Q: The target is an addiction module antidote protein of the HigA family, and the binder is a nanobody, numbered sequentially rather than by an antibody scheme.

Target: MNSLRNKNRKPTHPGAILREDALPELGITQGEFADRLGVSRRTVSEILHERRPVTPDMAIRLGKLLGNGAGLWLRMQQSVDVWTLEQQGDYAHIRQLKAA

Starting design: EVQLLESGGGEVQPGGSLRLSCAASGFTISKYVTSWYRQAPGKQREWVSVISESGHTFYAESVKGRFTISRDNAKNTLYLQMSSLRAEDTAVYYCARRLSWFNPMGVDSWGQGTLVTVKP

In silico complex, binder last:
Amino acid sequence: MNSLRNKNRKPTHPGAILREDALPELGITQGEFADRLGVSRRTVSEILHERRPVTPDMAIRLGKLLGNGAGLWLRMQQSVDVWTLEQQGDYAHIRQLKAA
Amino acid sequence: EVQLLESGGGEVQPGGSLRLSCAASGFTISKYVTSWYRQAPGKQREWVSVISESGHTFYAESVKGRFTISRDNAKNTLYLQMSSLRAEDTAVYYCARRLSWFNPMGVDSWGQGTLVTVKP
């Protein structure tokens, strides 16, 4: 896909939707969530506070537990990661190849 | 009784813009997951965009960057701002109340739909 999307709009971090919508809707604690995911409470806390990315392993765990597939979680994390890196401006020196 | 009433559809040139509205009654829009779907002639209804109870927004890949979902809680109204419209965006657009953020197939209530036609 084309990367010309609106760069001024920060995508939702997967941790934000989990913290603000998923856990409240489920009515469970972070500890229960961690137990059900099979990970440490620290890992869950760091994801919820947007200090730890959702890895492919975690995306699979979330997708199975919540019933909405790994792809959703990976696409959210990818959007945040790409947006963050492009805000840094590190890529201005890379030029598109011209067709021969 | 739960009702959703879409408006704002019409004909537009490619590259044009439209704003769809969905007036909600019988429930408080900010307490539910609400969403836009669309159905082109001869096709299955497809998800377009969703706003969670807390206000997080998500978009189908085909509309990301061109469409913006929002709501006005004081007017109890959901919006879809559409820009850079293309022929493939031609469809009847539906407002929906969902049972949860997790289940996109769990639509509780549908609006009547509003037609958007992008001229060739």

How does this design sit on the target?

A: All structures and outcomes here are predictions from a structural model, plausible but not verified by experiment. In the binder's CDR2, Ser52 and Ser54 hydrogen-bond to target Asp21, while Glu53 lies near target Asp21 and Glu25. Binder His56 hydrogen-bonds to target Thr12 and Glu20, and binder Phe58 rests on target Thr12, Ile17 and Met76. From CDR3, Trp101 and Phe102 lie against a largely nonpolar part of the target.

Q: How would S54R change the binder's engagement with the target?

A: It weakens predicted engagement. Binder Ser54 holds target Asp21 through both side-chain and backbone hydrogen bonds. The mutant cannot be placed reliably, but arginine is probably too long to reproduce that close arrangement, despite its complementary charge.

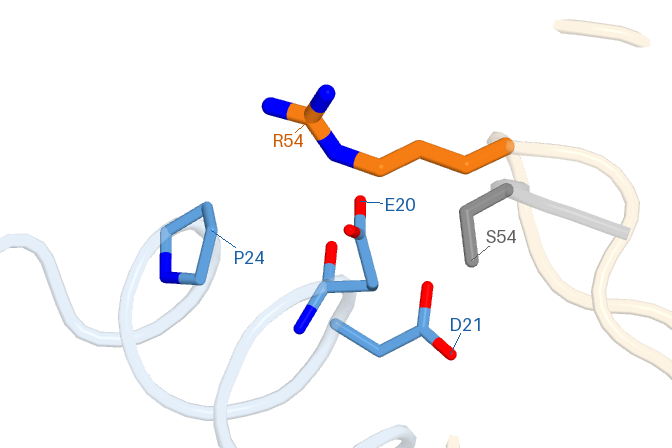
S54R, with the old side chain in gray, the new one in orange, and target Glu20, Asp21 and Pro24 in blue. The close-ups each come from a single predicted structure, whose polar contacts are dashed; the text goes by what most predictions agree on, which may be fewer bonds.

Q: Is E53Y harmful or helpful?

A: Neither, according to the prediction. Tyrosine removes a negative charge beside target Asp21 and Glu25, and the position gains a backbone hydrogen bond to Asp21. That is apparently not enough to matter, so the starting design remains the baseline for comparison.

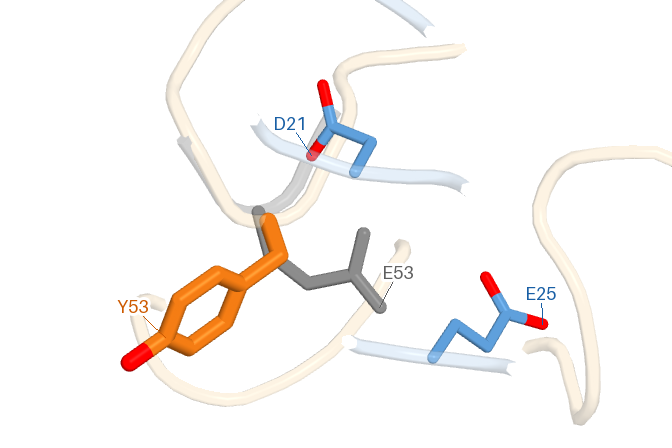
E53Y beside target Asp21 and Glu25.

Q: Is F102V deleterious to binding of the target?

A: Yes, it is predicted to be deleterious. The binder's Phe102 ring lies against target Glu25, Leu26 and Leu66. No dependable pose emerges with valine, which is also hydrophobic but may lack the reach to cover that patch.

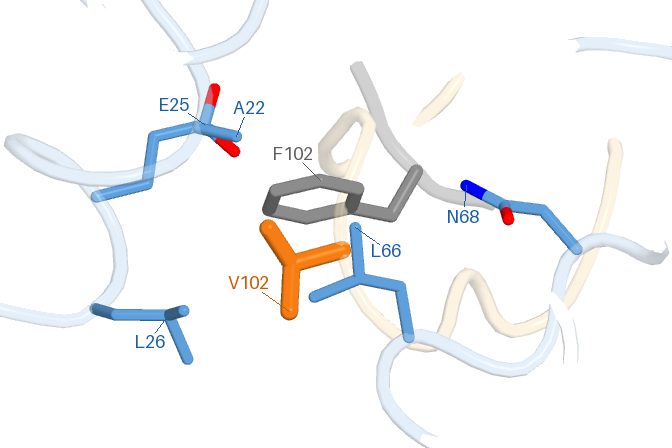
F102V with target Ala22, Glu25, Leu26, Leu66 and Asn68.

Q: Tell me whether the F58N mutant gains or loses affinity for the target.

A: It loses a great deal of predicted affinity. Binder Phe58 covers target Thr12, Ile17 and Met76, and with asparagine the binder's placement becomes uncertain. A small polar amide is presumably a poor partner for this mostly nonpolar surface.

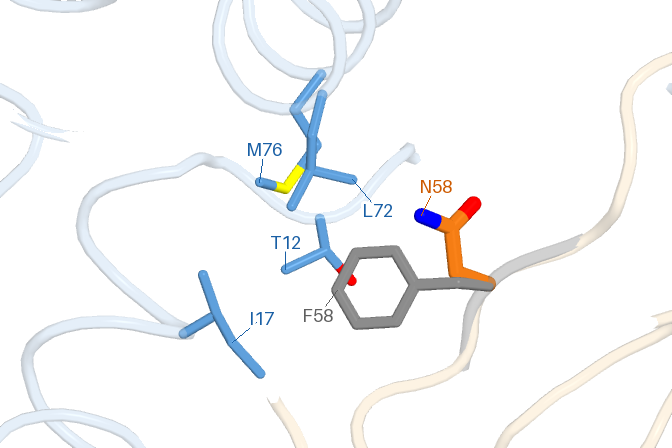
F58N laid onto the baseline's pose, with target Thr12, Ile17, Leu72 and Met76.

Q: Explain what S52K does to binding.

A: It severely impairs modelled binding. Binder Ser52 hydrogen-bonds to target Asp21, and although lysine could in principle pair with that acid, the mutant finds no convincing fit. There may be room here only for a short side chain.

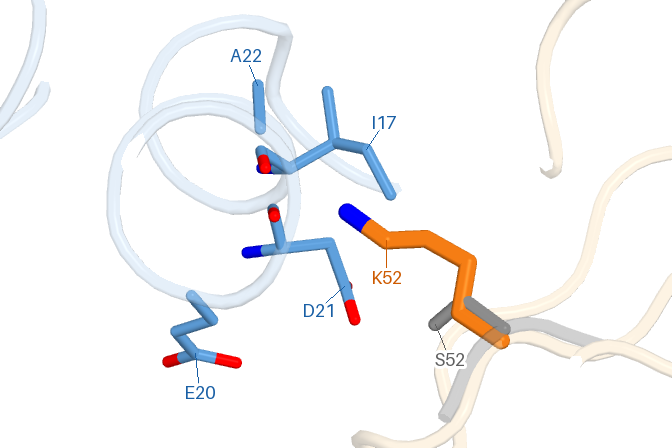
S52K laid onto the baseline's pose, with target Ile17, Glu20, Asp21 and Ala22.

Q: How would S100M change engagement?

A: It weakens predicted engagement. Binder Ser100, in CDR3, only grazes target Glu25, yet the methionine mutant has no reliable placement. So slight a contact does not explain the loss, though a longer, nonpolar side chain may be hard to accommodate beside the acid.

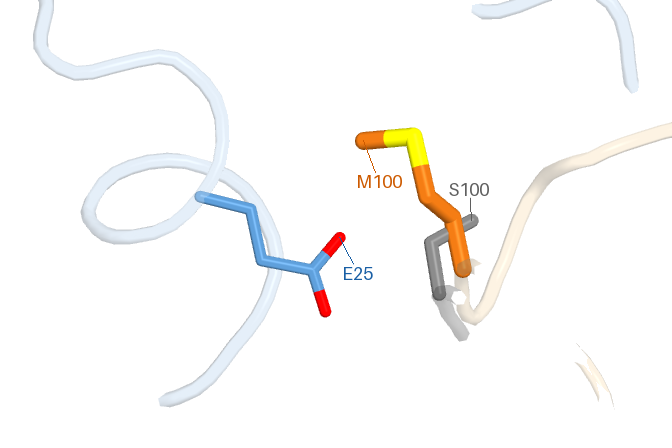
S100M beside target Glu25.

Q: Is E53K harmful or helpful?

A: Helpful, by the prediction, and this mutant becomes the baseline. The like-charge pairing with target Asp21 and Glu25 disappears, a backbone hydrogen bond to Asp21 forms, and binder Phe102 picks up target Asn68. Tyrosine also removes the acid and gains that bond, without benefit, so the likely advantage is lysine's positive charge beside an acidic surface. Such attraction can act without a direct salt bridge.

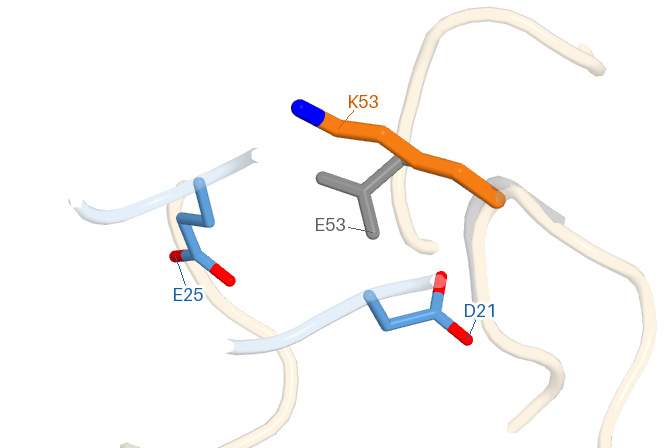
E53K beside target Asp21 and Glu25.

Q: With Lys53 in place, is F58G deleterious to binding?

A: Yes, the predicted damage is large. Glycine has no side chain to replace the ring on target Thr12, Ile17 and Met76, and it makes no lasting contact. Binder Phe102 also trades target Asn68 for Ala22. Leaving the nonpolar patch uncovered is probably the main cost.

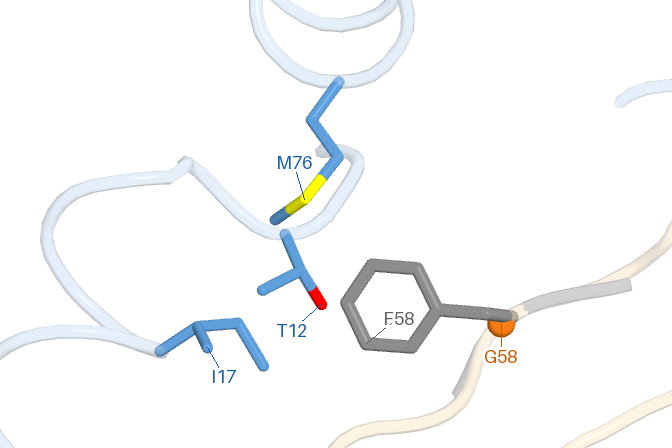
F58G with target Thr12, Ile17 and Met76.

Q: Does the S54V mutant gain or lose affinity?

A: Its computed affinity falls sharply. Valine still rests against target Glu20, as the serine does in this baseline, but both hydrogen bonds to target Asp21 vanish. The neighbouring binder Lys53 loses its backbone bond to Asp21 too. Valine is branched and has no hydroxyl, which suggests that serine's small polar side chain supports the bonding of this whole stretch of CDR2.

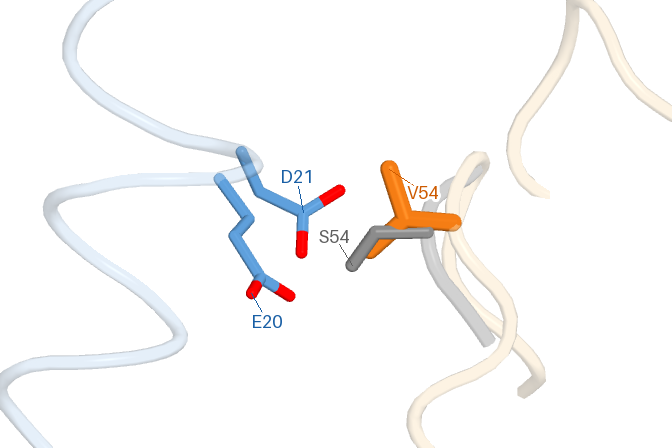
S54V beside target Glu20 and Asp21.

Q: Explain what L99N does to binding.

A: It leaves predicted binding about the same, so the baseline keeps Leu99. Whether leucine or asparagine, this CDR3 residue only brushes target Glu25, which may be why its polarity matters little. Binder Phe102 loses its contact with target Asn68, at no evident cost.

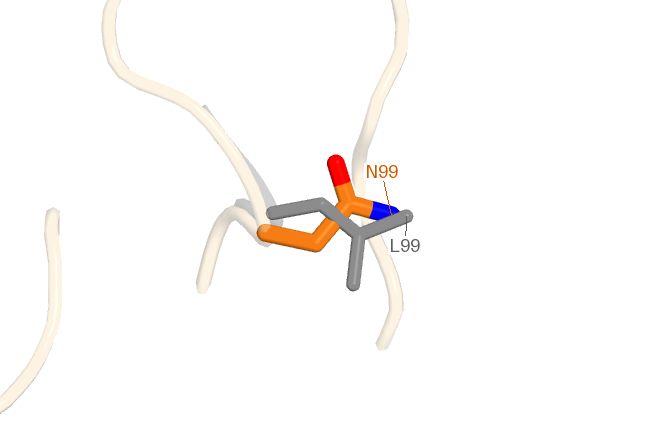
L99N, with no target residue near enough to be drawn.

Q: How would H56M change the binder's engagement with the target?

A: It greatly weakens modelled engagement. Binder His56 hydrogen-bonds to target Thr12 and Glu20 while leaning on Thr12 and Ile17. Methionine lies against target Thr12, Ala16, Ile17 and Glu20 but makes neither bond. Elsewhere, binder Ser100 loses a hydrogen bond that it makes to target Glu25 in this baseline, and binder Phe102 leaves target Asn68. Broader packing seems a poor substitute for histidine's polar contacts.

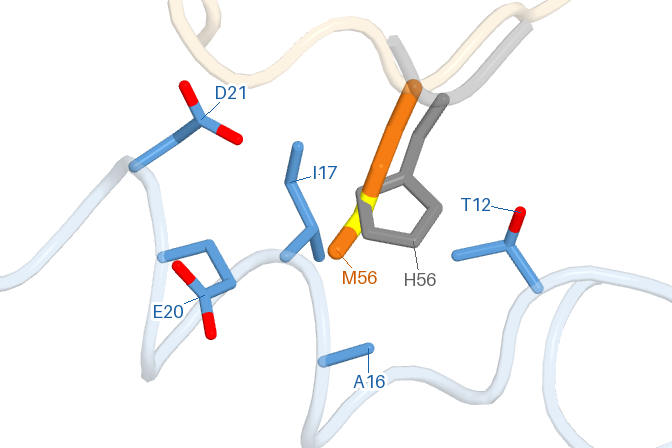
H56M with target Thr12, Ala16, Ile17, Glu20 and Asp21.

Q: Is W101L harmful or helpful?

A: It is predicted to help, and Leu101 joins Lys53 in the baseline. The tryptophan sits on target Ile17, Leu72 and Trp73, whereas leucine touches target Asp21 and makes a backbone hydrogen bond to Glu25.

The binder also shifts on the target. Its Phe58 gains target Leu72, its Phe102 gains target Ala22, and its framework Lys64 comes near the similarly charged target Arg75. Binder Lys53 gives up its backbone bond to target Asp21, while target Thr12 loses its bond with binder His56 and its contact with binder Phe58. The smaller side chain may let the loops settle more favorably, but with so much moving, no single contact can take the credit.

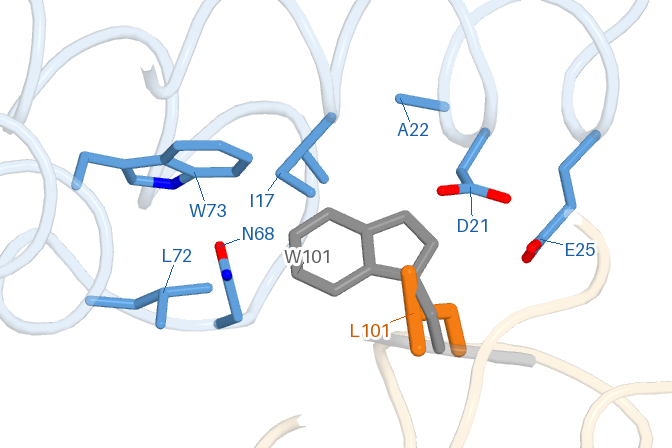
W101L with target Ile17, Asp21, Glu25, Leu72 and Trp73 among the residues drawn.

Q: On that baseline, is F102W deleterious to binding?

A: Yes, strongly so in the prediction. Binder Phe102 now nestles among target Ala22, Leu66, Asn68 and Trp73. Tryptophan keeps Ala22 and Trp73, adds target Ile17 and hydrogen-bonds to Glu25, but it loses Leu66 and Asn68. Since valine also fares worse here, the site appears to suit a ring of phenylalanine's size, and a new hydrogen bond does not make up the difference.

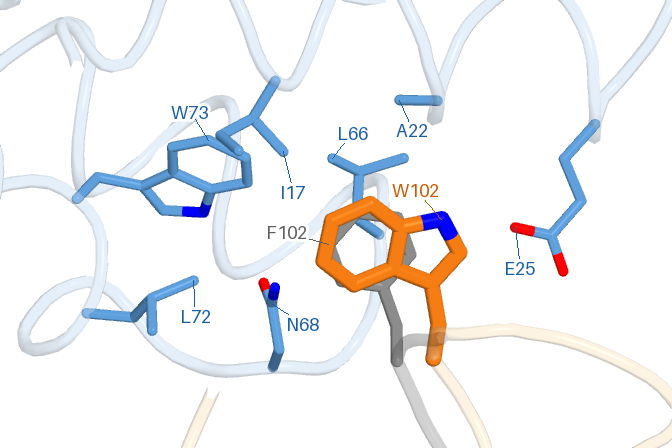
F102W with target Ile17, Ala22, Glu25, Leu66, Asn68, Leu72 and Trp73.

Q: Tell me whether the F58M mutant gains or loses affinity.

A: It loses heavily in predicted affinity. Methionine touches target Ile17 and Leu72, just as binder Phe58 does, so the contacts do not account for the result. One possibility is that a flat, rigid ring covers these residues better than a flexible chain, which must give up more freedom to bind.

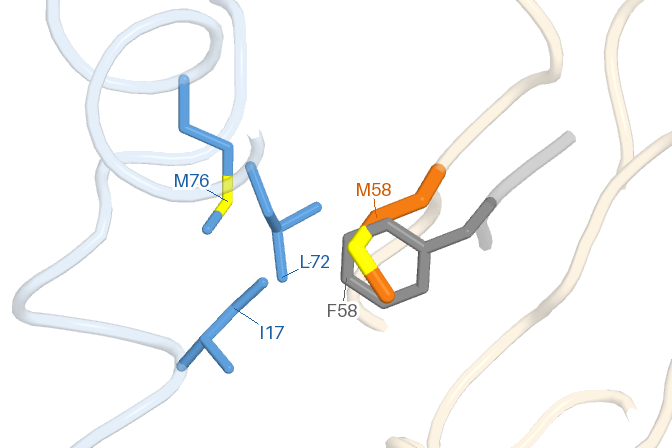
F58M with target Ile17, Leu72 and Met76.

Q: Explain what S54R does now that the binder carries Lys53 and Leu101.

A: It badly impairs computed binding. In the shifted pose, binder Ser54 still lies against target Glu20 and keeps its side-chain and backbone bonds to Asp21. Arginine again leaves the complex without a trustworthy arrangement. A positive charge is favored next door at binder position 53, but position 54 seems to depend on serine's close fit.

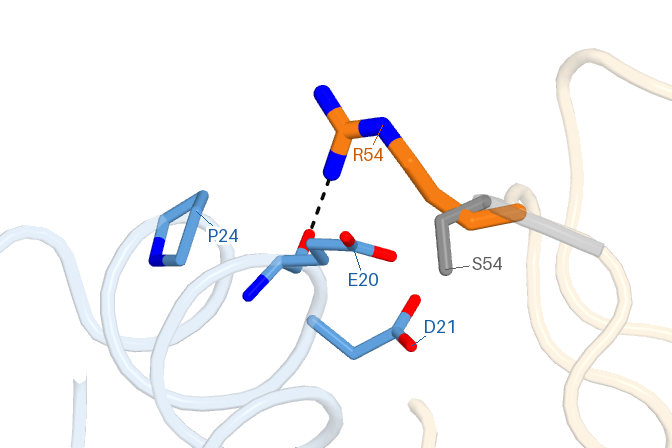
S54R with target Glu20, Asp21 and Pro24.

Q: How would F58L change engagement?

A: It weakens expected engagement. Leucine keeps the contact with target Ile17 and exchanges target Leu72 for Met76. Binder Ser52 gains packing against target Asp21, and binder His56 against target Ala16 and Glu20, but binder Ser100 loses its hydrogen bond to target Glu25. The penalty is milder than with methionine, yet both suggest that being hydrophobic is not enough to replace the aromatic ring.

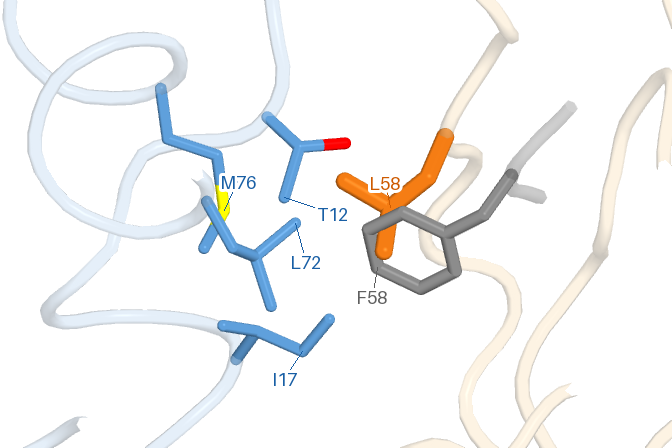
F58L with target Thr12, Ile17, Leu72 and Met76.

Q: Is S52N harmful or helpful?

A: Very harmful, the model predicts. Binder Ser52 hydrogen-bonds to target Asp21, and with asparagine it is unclear where the binder sits. Asparagine can also donate hydrogen bonds and is only modestly larger. Taken with the lysine result, this points to a tight limit on size or geometry.

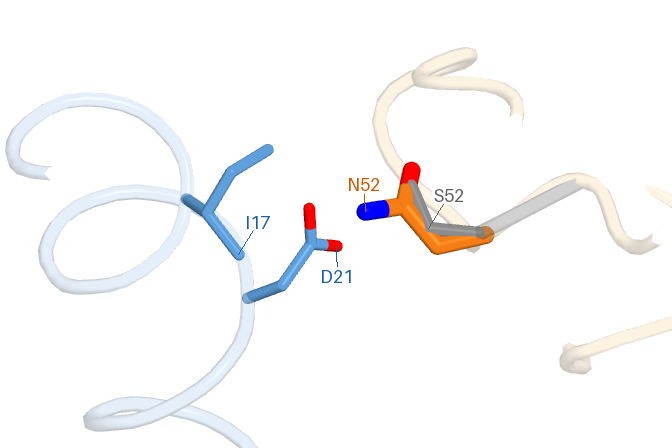
S52N laid onto the baseline's pose, with target Ile17 and Asp21.

Q: Is F102K deleterious to binding of the target?

A: Yes, it is predicted to be highly deleterious. The change removes the ring that sits among target Ala22, Leu66, Asn68 and Trp73, and no well-defined complex results. Although target Glu25 is nearby, lysine would probably have to bring its charge into mostly nonpolar surroundings, shedding water at a high cost.

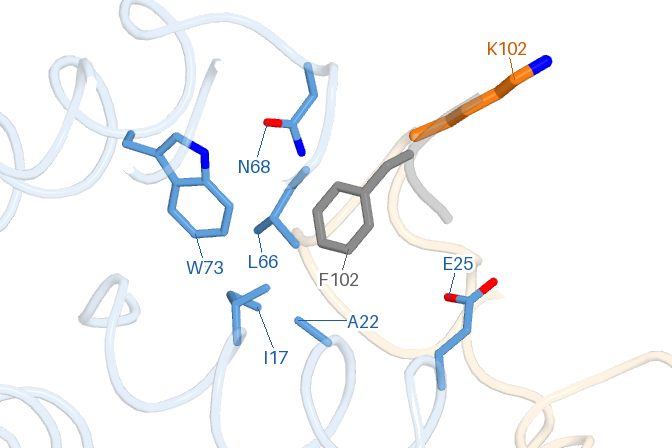
F102K with target Ile17, Ala22, Glu25, Leu66, Asn68 and Trp73.

Q: Tell me whether the G106S mutant gains or loses affinity.

A: It gains predicted affinity, and Ser106 is carried into the baseline. Neither glycine nor serine at this CDR3 position stays in touch with the target, so the contacts offer no explanation. Serine permits fewer backbone conformations and might steady the loop that presents binder Leu101 and Phe102, but that is conjecture.

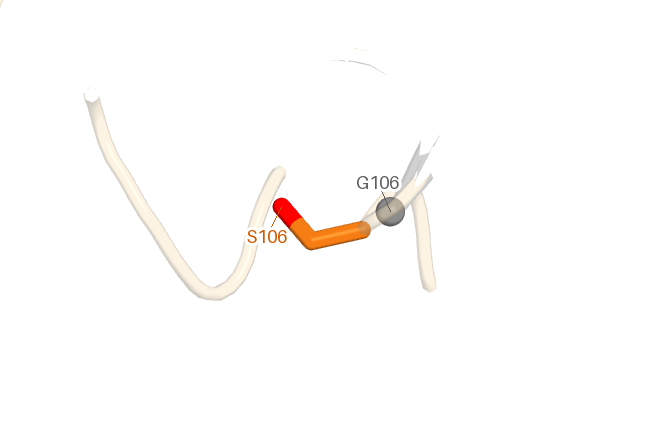
G106S, with no target residue near enough to be drawn.

Q: Which design comes out best overall?

A: The one combining E53K, W101L and G106S. It is predicted to bind far better than the starting design, and its interface is modelled with confidence.

Final design: EVQLLESGGGEVQPGGSLRLSCAASGFTISKYVTSWYRQAPGKQREWVSVISKSGHTFYAESVKGRFTISRDNAKNTLYLQMSSLRAEDTAVYYCARRLSLFNPMSVDSWGQGTLVTVKP

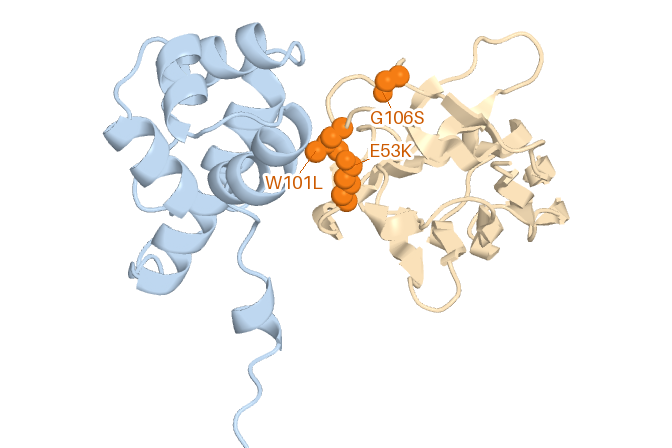
The whole final complex, with the target in pale blue, the binder in pale orange, and the side chains changed by E53K, W101L and G106S as orange spheres.

Q: What does this target want from a binder?

A: The predictions favor closely fitting polar groups against its acidic residues. Binder Ser52 and Ser54 hold target Asp21, binder His56 bonds to target Glu20, and binder Ser100 bonds to target Glu25. At binder position 53, lysine is preferred to glutamate.

On the nonpolar surface, they favor phenylalanine at binder positions 58 and 102. The first covers target Ile17, Leu72 and Met76, and the second sits among target Ile17, Ala22, Leu66, Asn68 and Trp73. In CDR3, leucine is preferred to tryptophan at 101, where it touches target Asp21 and makes a backbone bond to Glu25, and serine is preferred to glycine at 106. Binder position 99 accepts either leucine or asparagine.

The predictions argue against enlarging the binder's serines at 52, 54 or 100, trading the hydrogen bonding of His56 for packing alone, or replacing either phenylalanine, even with another hydrophobic residue. They also discourage adding positive charge simply because the site is acidic: it is expected to help at binder position 53 but to hurt at 52, 54 and 102.